# Fitting a helical minibinder to a TrmB family regulator

The site on this TrmB family transcriptional regulator posed a problem of mixed chemistry. A helix displayed charged and polar side chains among greasy ones, while neighbouring strands and a loop offered aromatic rings and backbone polar groups. A binder had to cover nonpolar surface without leaving polar atoms stranded from water or a partner.

Target sequence: MVCHVNRKREKGMLKQLDMTETARVVFNELSVTEPATVGEIAQNTYLSRERCQLILTQLVMAGLADYQFGCYRRLPQ

Starting minibinder, 90 residues: SDKEILEALFKMARMVIAKLREYRERFAKGMSKEEAKRYVKHGKEDFGEFMGAINPGDSEGQEEYRERAEEVSKEFEKLIKEFEEEIKAA

Predicted starting complex, target first:
Amino acid sequence: MVCHVNRKREKGMLKQLDMTETARVVFNELSVTEPATVGEIAQNTYLSRERCQLILTQLVMAGLADYQFGCYRRLPQ
Amino acid sequence: SDKEILEALFKMARMVIAKLREYRERFAKGMSKEEAKRYVKHGKEDFGEFMGAINPGDSEGQEEYRERAEEVSKEFEKLIKEFEEEIKAA
């Protein structure tokens, strides 16, 4: 049995690392061509709507995502 | 933290305002009435969702968040009223 990284066990430290990891998960769910709603992203990433909104806002402020009224798209890198 | 979520919601609410100002300028330069109406509709929906989610709970600075929310909402209401009047007049 291969032990995978258990995010829950190291919550204090992994919250900092999981924020980065979680941001990567949300970023990877975004499409360059297909805009997605917060609800769709949250559903597909299994994150709460509130956490998704926070991450999407951070991605927008970092220039990694584009906000278009209700929808988010990945910006080309 | 809950504070980070609140700040993110305010940033998005201000982003809705900024986008509507941008589209108001584009409307003045030839965007169709129908497209402008769609942006107003979506802006109202998004703004309402972001502002409706702002809940400082028992956090310190709760009154300051409420005052900020009132100020942002007043700015939004003025913008929407002006933009809708321009769409109607065109």
């Amino acid at each position: 049995m291969v032990c995978h990284v258990n995010r829950k066990r190291e919550k204090g430290m992994l919250k900092q690392l999981d924020m980065t990891e979680t941001a990567r998960v949300v970023f990877n769910e975004l499409s360059v061509t297909e805009p997605a709603t917060v609800g769709e992203i949250a559903q597909n990433t299994y994150l709460s709507r509130e956490r998704c909104q926070l991450i999407l806002t951070q991605l927008v402020m970092a220039g990694l995502a584009d906000y278009q009224f209700g929808c988010y798209r990945r910006l080309p890198q | 933290s809950d504070k980070e979520i609140l700040e993110a919601l305010f940033k998005m609410a201000r982003m809705v305002i900024a986008k509507l100002r941008e589209y108001r300028e584009r409307f003045a330069k030839g965007m169709s009435k129908e497209e402008a109406k769609r942006y107003v509709k979506h802006g109202k929906e998004d703004f309402g969702e972001f502002m409706g989610a702002i809940n400082p709970g028992d956090s310190e600075g709760q009154e300051e968040y409420r005052e900020r929310a009132e100020e942002v909402s007043k700015e939004f209401e003025k913008l929407i009223k002006e933009f809708e009047e321009e769409i109607k007049a065109a």

The binder met this surface with its first and second helices. Each design made one swap in the incumbent, the best design so far, and was compared with it. All structures and binding effects described here were computed, and none was measured at the bench.

## 1. D46F

Predicted affinity fell sharply with D46F. In the binder's second helix, Asp46 had hydrogen-bonded to target Tyr67 and the backbone of Gly70 while resting against Phe69. The variant could not be placed reliably, probably because a bulky phenyl ring could supply none of that hydrogen bonding. Asp46 stayed.

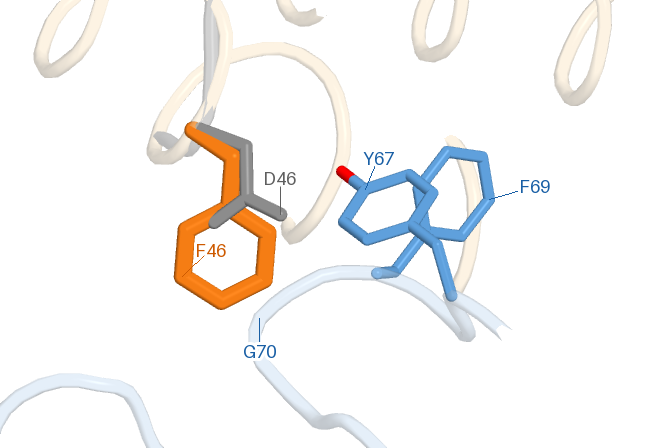
D46F laid onto the earlier design's pose, with the old side chain gray, the new one orange, and target Tyr67, Phe69 and Gly70 blue. Only one of the repeated predictions is pictured each time, with dashes for its possible hydrogen bonds; some don't hold up in repeat predictions, and the text doesn't count them.

## 2. K19A

The swap K19A, in the first helix, was expected to hurt badly. Binder Lys19 had lain against target Tyr67 and Phe69, and with alanine no dependable binding arrangement emerged. Lysine carries a long hydrocarbon stem beneath its charge, and removing it may have uncovered those rings.

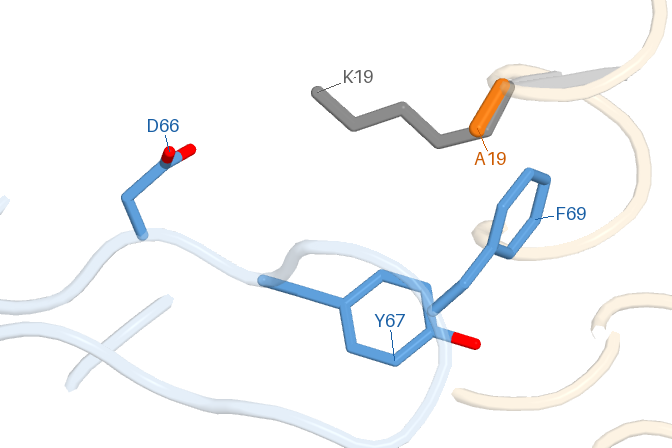
K19A overlaid on the earlier pose, with target Asp66, Tyr67 and Phe69.

## 3. F50R

With F50R, predicted binding was reduced. Phe50, on the binder's second helix, had contacted target Gln53, whereas the arginine variant's position on the target was uncertain. A charged group is costly to draw out of water, which may explain the result. The starting design remained the incumbent.

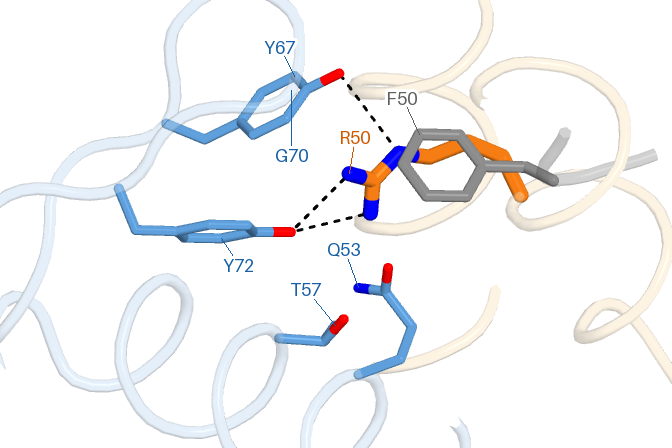
F50R with target Gln53, Thr57, Tyr67, Gly70 and Tyr72.

## 4. E4L

E4L left predicted binding essentially unchanged. Glu4, early in the binder's first helix, had touched target Leu54, but leucine found no lasting partner. Placing a greasy residue near another did not guarantee a contact, and the swap was not kept.

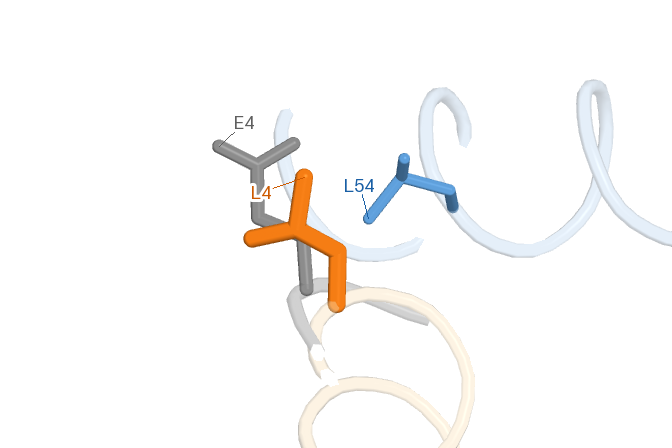
E4L with target Leu54.

## 5. F50L

Predicted affinity rose greatly with F50L, and this design became the incumbent. Binder Leu50 met target Gln53 as phenylalanine had, but the binder shifted on the target. Its Ile5 gained contact with target Gln58 and Met61, and its Leu9 with Gln53, while its Val16 left target Tyr67.

A smaller side chain that was still nonpolar apparently let the first helix settle against the target helix, something neither the rigid ring nor the long, charged arginine seemed to allow. The effects of a swap can show up well away from the swapped residue.

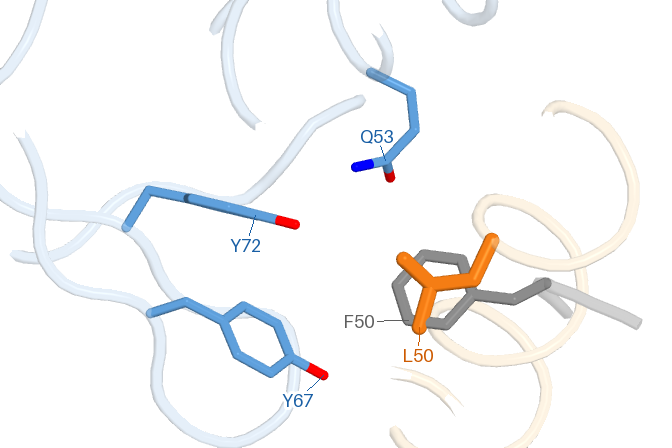
F50L with target Gln53, Tyr67 and Tyr72.

## 6. A53E

A53E was predicted to destabilize the complex severely. The binder's Ala53, in the second helix, had sat against the target's Gln53, and the glutamate variant had no trustworthy placement. Crowding was a plausible cause, perhaps compounded by repulsion from nearby target Glu50.

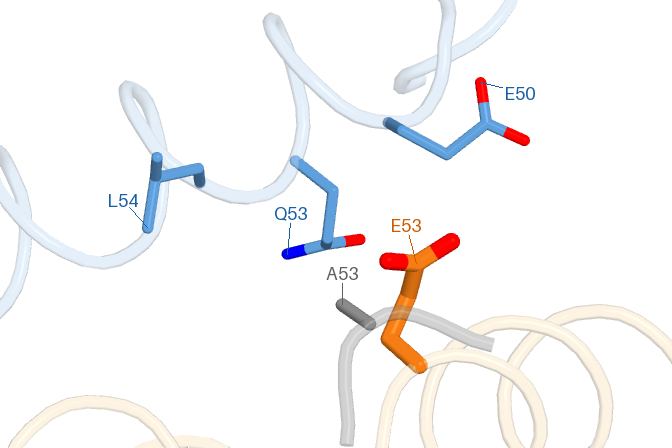
A53E with target Glu50, Gln53 and Leu54.

## 7. K19Y

The K19Y design was far inferior by the score. In the incumbent, binder Lys19 leaned on target Phe69. Tyrosine can in principle stack with such a ring, yet the modelled complex was poorly defined. Together with the alanine result, this suggested a need for lysine's flexible reach, its charge, or both.

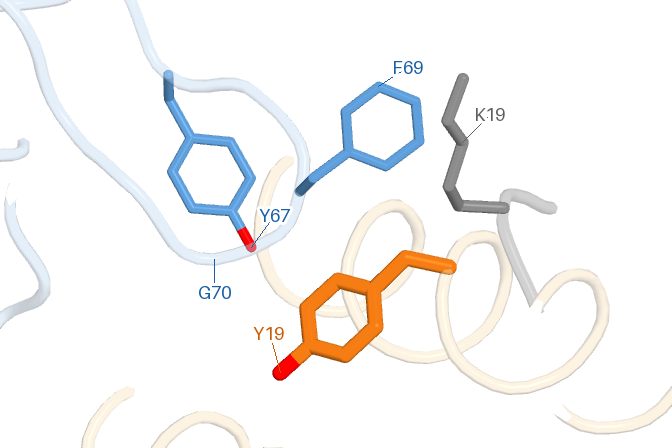
K19Y with target Tyr67, Phe69 and Gly70.

## 8. I5S

I5S brought a steep fall in predicted affinity. From the binder's first helix, Ile5 had nestled against target Gln58 and Met61; with serine, the binder's location became unclear. A small hydroxyl-bearing side chain was probably a poor substitute for hydrocarbon beside methionine.

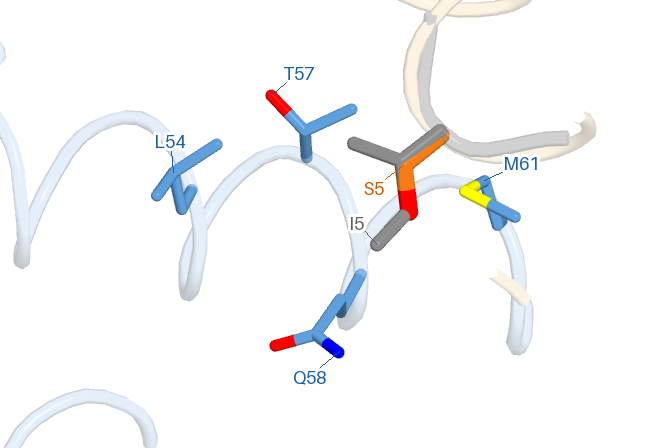
I5S superposed on the earlier pose, with target Leu54, Thr57, Gln58 and Met61.

## 9. A53Y

Predicted binding was greatly reduced by A53Y. Binder Tyr53 kept alanine's contact with target Gln53 and added Glu50. Elsewhere, however, binder Ile5 lost target Met61, binder Leu9 lost Gln53, and binder His42 lost Gly70. The ring may have propped the surfaces apart, so that tyrosine and glutamate both pointed to limited room here.

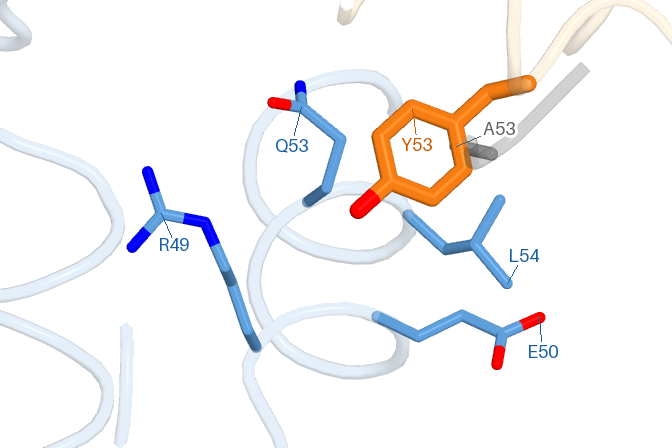
A53Y with target Arg49, Glu50, Gln53 and Leu54.

## 10. E49N

E49N was expected to help, and it joined F50L in the incumbent. On the second helix, binder Glu49 had touched target Val38 and Arg49, forming a salt bridge with the latter. Asn49 kept only the Val38 contact, so the contacts alone did not explain the gain. Exposed salt bridges often contribute little in water, and a shorter side chain may have fitted more easily.

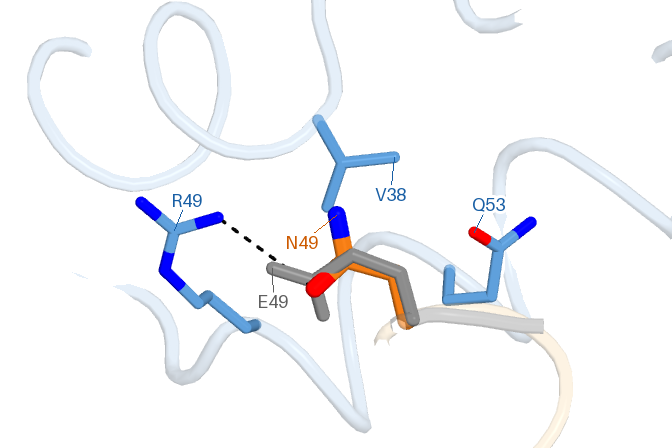
E49N with target Val38, Arg49 and Gln53.

## 11. H42N

Predicted affinity held roughly steady with H42N. His42, in the binder's second helix, had covered target Phe69 and Gly70 and hydrogen-bonded to the Phe69 backbone. Asparagine merely grazed Phe69, suggesting that those interactions contributed less than their appearance implied. The incumbent retained histidine.

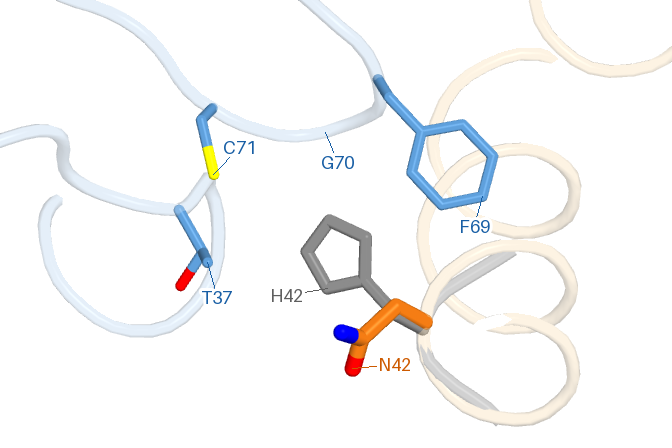
H42N with target Thr37, Phe69, Gly70 and Cys71.

## 12. N49D

By the score, N49D was about level with the incumbent, so Asn49 stayed. Binder Asp49 preserved the contact with target Val38 and restored a salt bridge to target Arg49. Since the short acid matched the short amide, glutamate's drawback had more likely been its length than its charge.

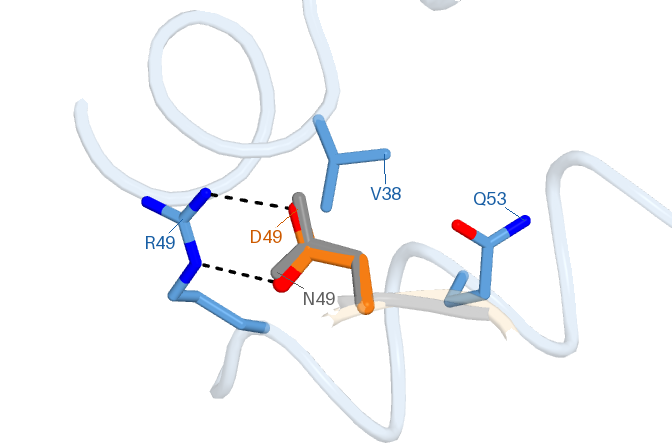
N49D with target Val38, Arg49 and Gln53.

## 13. I5Y

I5Y was predicted to destabilize the complex strongly. Binder Tyr5 lay on target Leu54 and Thr57 instead of Gln58 and Met61. The binder's Leu9 and Ala53 also parted from target Gln53, and its Asn49 from target Val38. Where serine had seemed too small and polar, tyrosine seemed too large to preserve the fit.

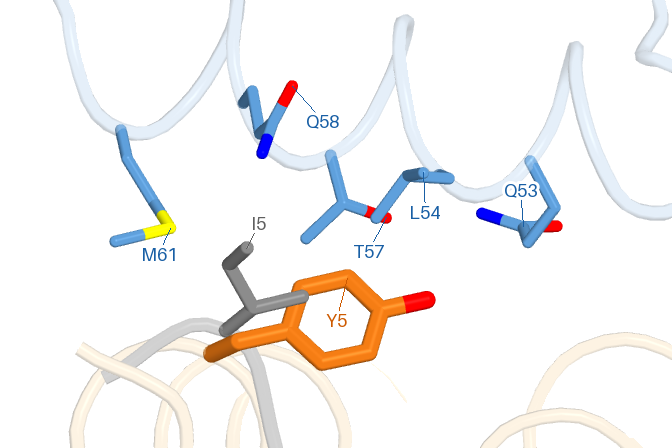
I5Y with target Gln53, Leu54, Thr57, Gln58 and Met61.

## 14. I5V

After I5V, predicted binding was practically unchanged. Binder Val5 reached target Gln58 and Met61 just as isoleucine did. Both are branched hydrocarbons, differing by one carbon, which supported the inference that this position preferred a moderately sized aliphatic group. Ile5 was retained.

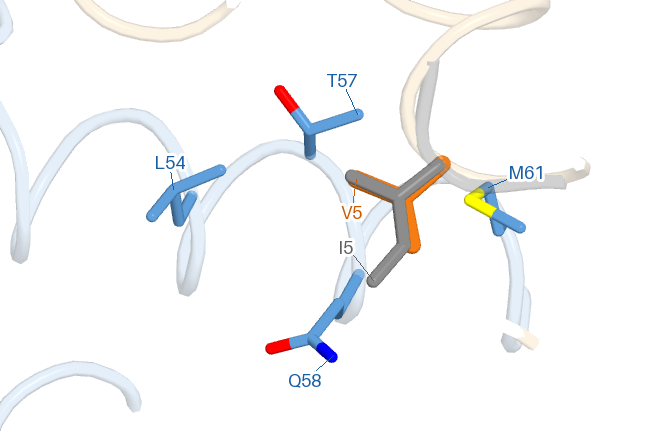
I5V with target Leu54, Thr57, Gln58 and Met61.

## 15. V16S

The first-helix swap V16S was expected neither to help nor to hurt, and was not adopted. Binder Val16 had pressed on target Phe69, whereas serine only brushed Tyr67 and Phe69. Binder Tyr39 also lost Phe69, but binder Asp46 gained it, and binder Met12 added a backbone hydrogen bond to target Tyr67. These changes may have offset one another.

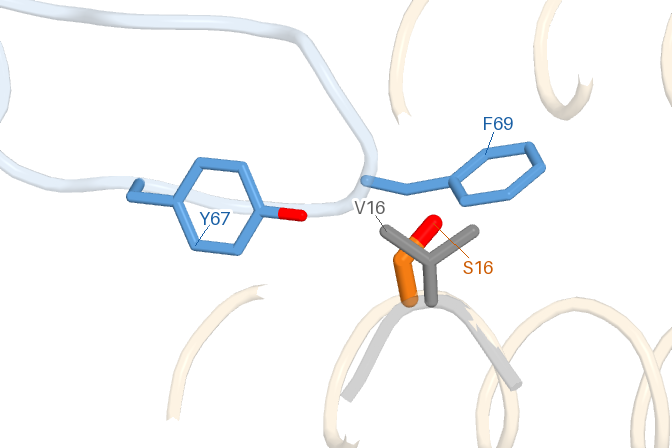
V16S with target Tyr67 and Phe69.

## 16. G57L

G57L made little difference to predicted affinity. Gly57, in a binder loop, had no persistent contact with the target, while leucine reached target Leu54. Any benefit of that nonpolar contact may have been spent on restricting the loop's backbone. Glycine stayed.

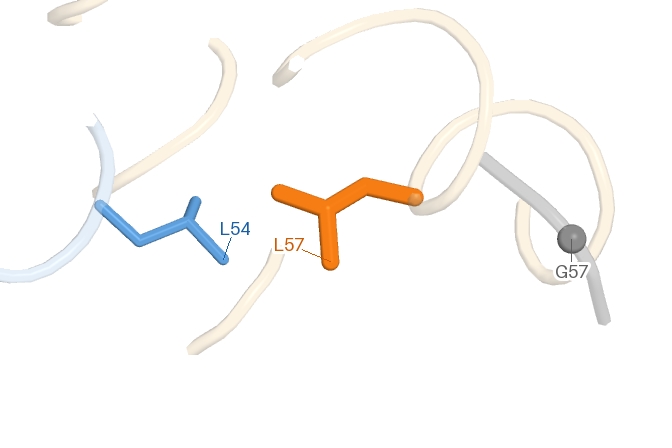
G57L with target Leu54, the old binder laid onto the new pose.

## 17. M12I

A large fall in predicted affinity followed M12I. From the first helix, binder Met12 had spanned target Thr57, Tyr67 and Tyr72, linking the helix and strand parts of the site. Isoleucine reached only Tyr67, and binder Ile5 lost target Met61. Although both residues are greasy, the shorter, branched one probably could not follow methionine's path.

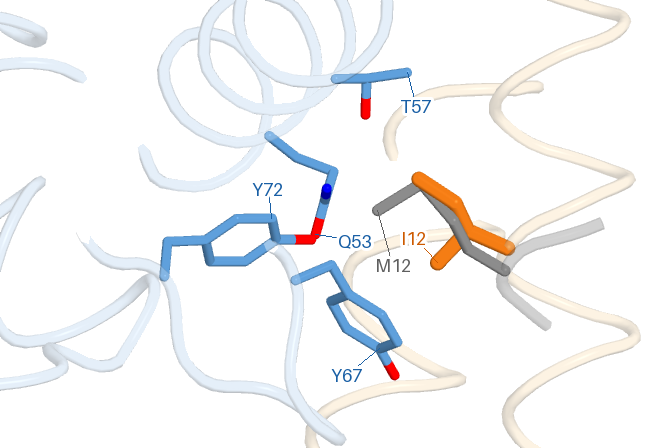
M12I with target Gln53, Thr57, Tyr67 and Tyr72.

## 18. Y23F

With Y23F, predicted binding was much the same. Either ring at this position in the binder's first helix rested on target Phe69, so the hydroxyl appeared dispensable. The incumbent kept Tyr23.

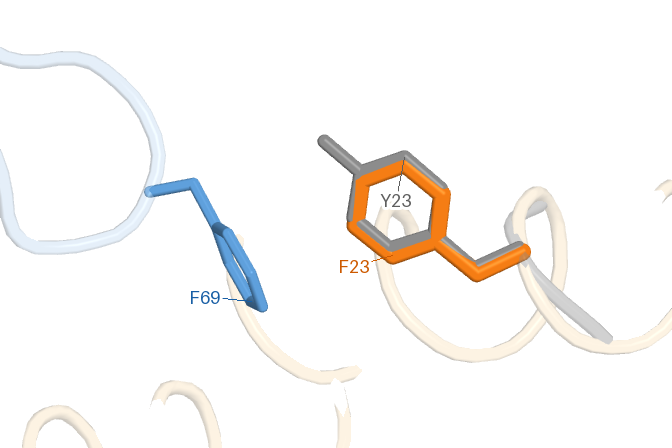
Y23F with target Phe69.

## The resulting design and the target's preferences

The best design overall was F50L+E49N. Its predicted affinity was far above that of the start, and its interface was modelled with confidence.

Final sequence: SDKEILEALFKMARMVIAKLREYRERFAKGMSKEEAKRYVKHGKEDFGNLMGAINPGDSEGQEEYRERAEEVSKEFEKLIKEFEEEIKAA

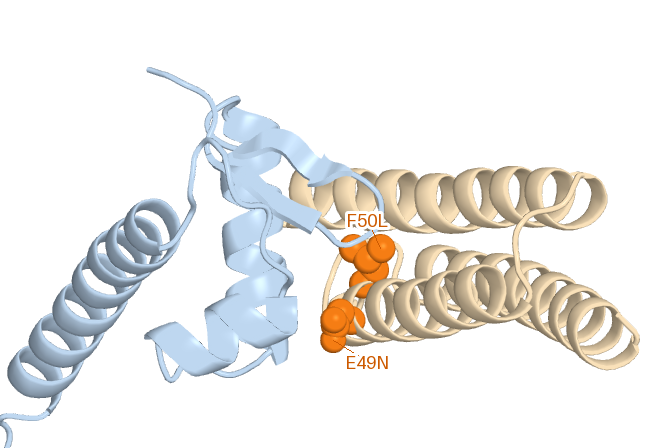
The whole final complex, with the target pale blue, the binder pale orange, and the side chains changed by F50L+E49N as orange spheres.

Along the target helix, the predictions favored nonpolar binder side chains of closely matched size: isoleucine or valine at position 5 against target Gln58 and Met61, and leucine at 50 and a small alanine at 53 against target Gln53. Toward the target's aromatic residues, they favored the binder's long, flexible Met12 and Lys19, along with Asp46 for hydrogen bonding to target Tyr67 and the Gly70 backbone. Binder position 49 did best with a short polar side chain, charged or neutral, while positions 4, 16, 23, 42 and 57 each tolerated the one swap tried.

The predictions argued against aromatic bulk at binder positions 5, 19, 46, 50 and 53, and against long charged residues at 49, 50 and 53. They also disfavored cutting Ile5 to serine or Lys19 to alanine, and replacing Met12 with branched isoleucine. Overall, they favored side chains that let both binder helices sit against the target over those that simply added a local contact.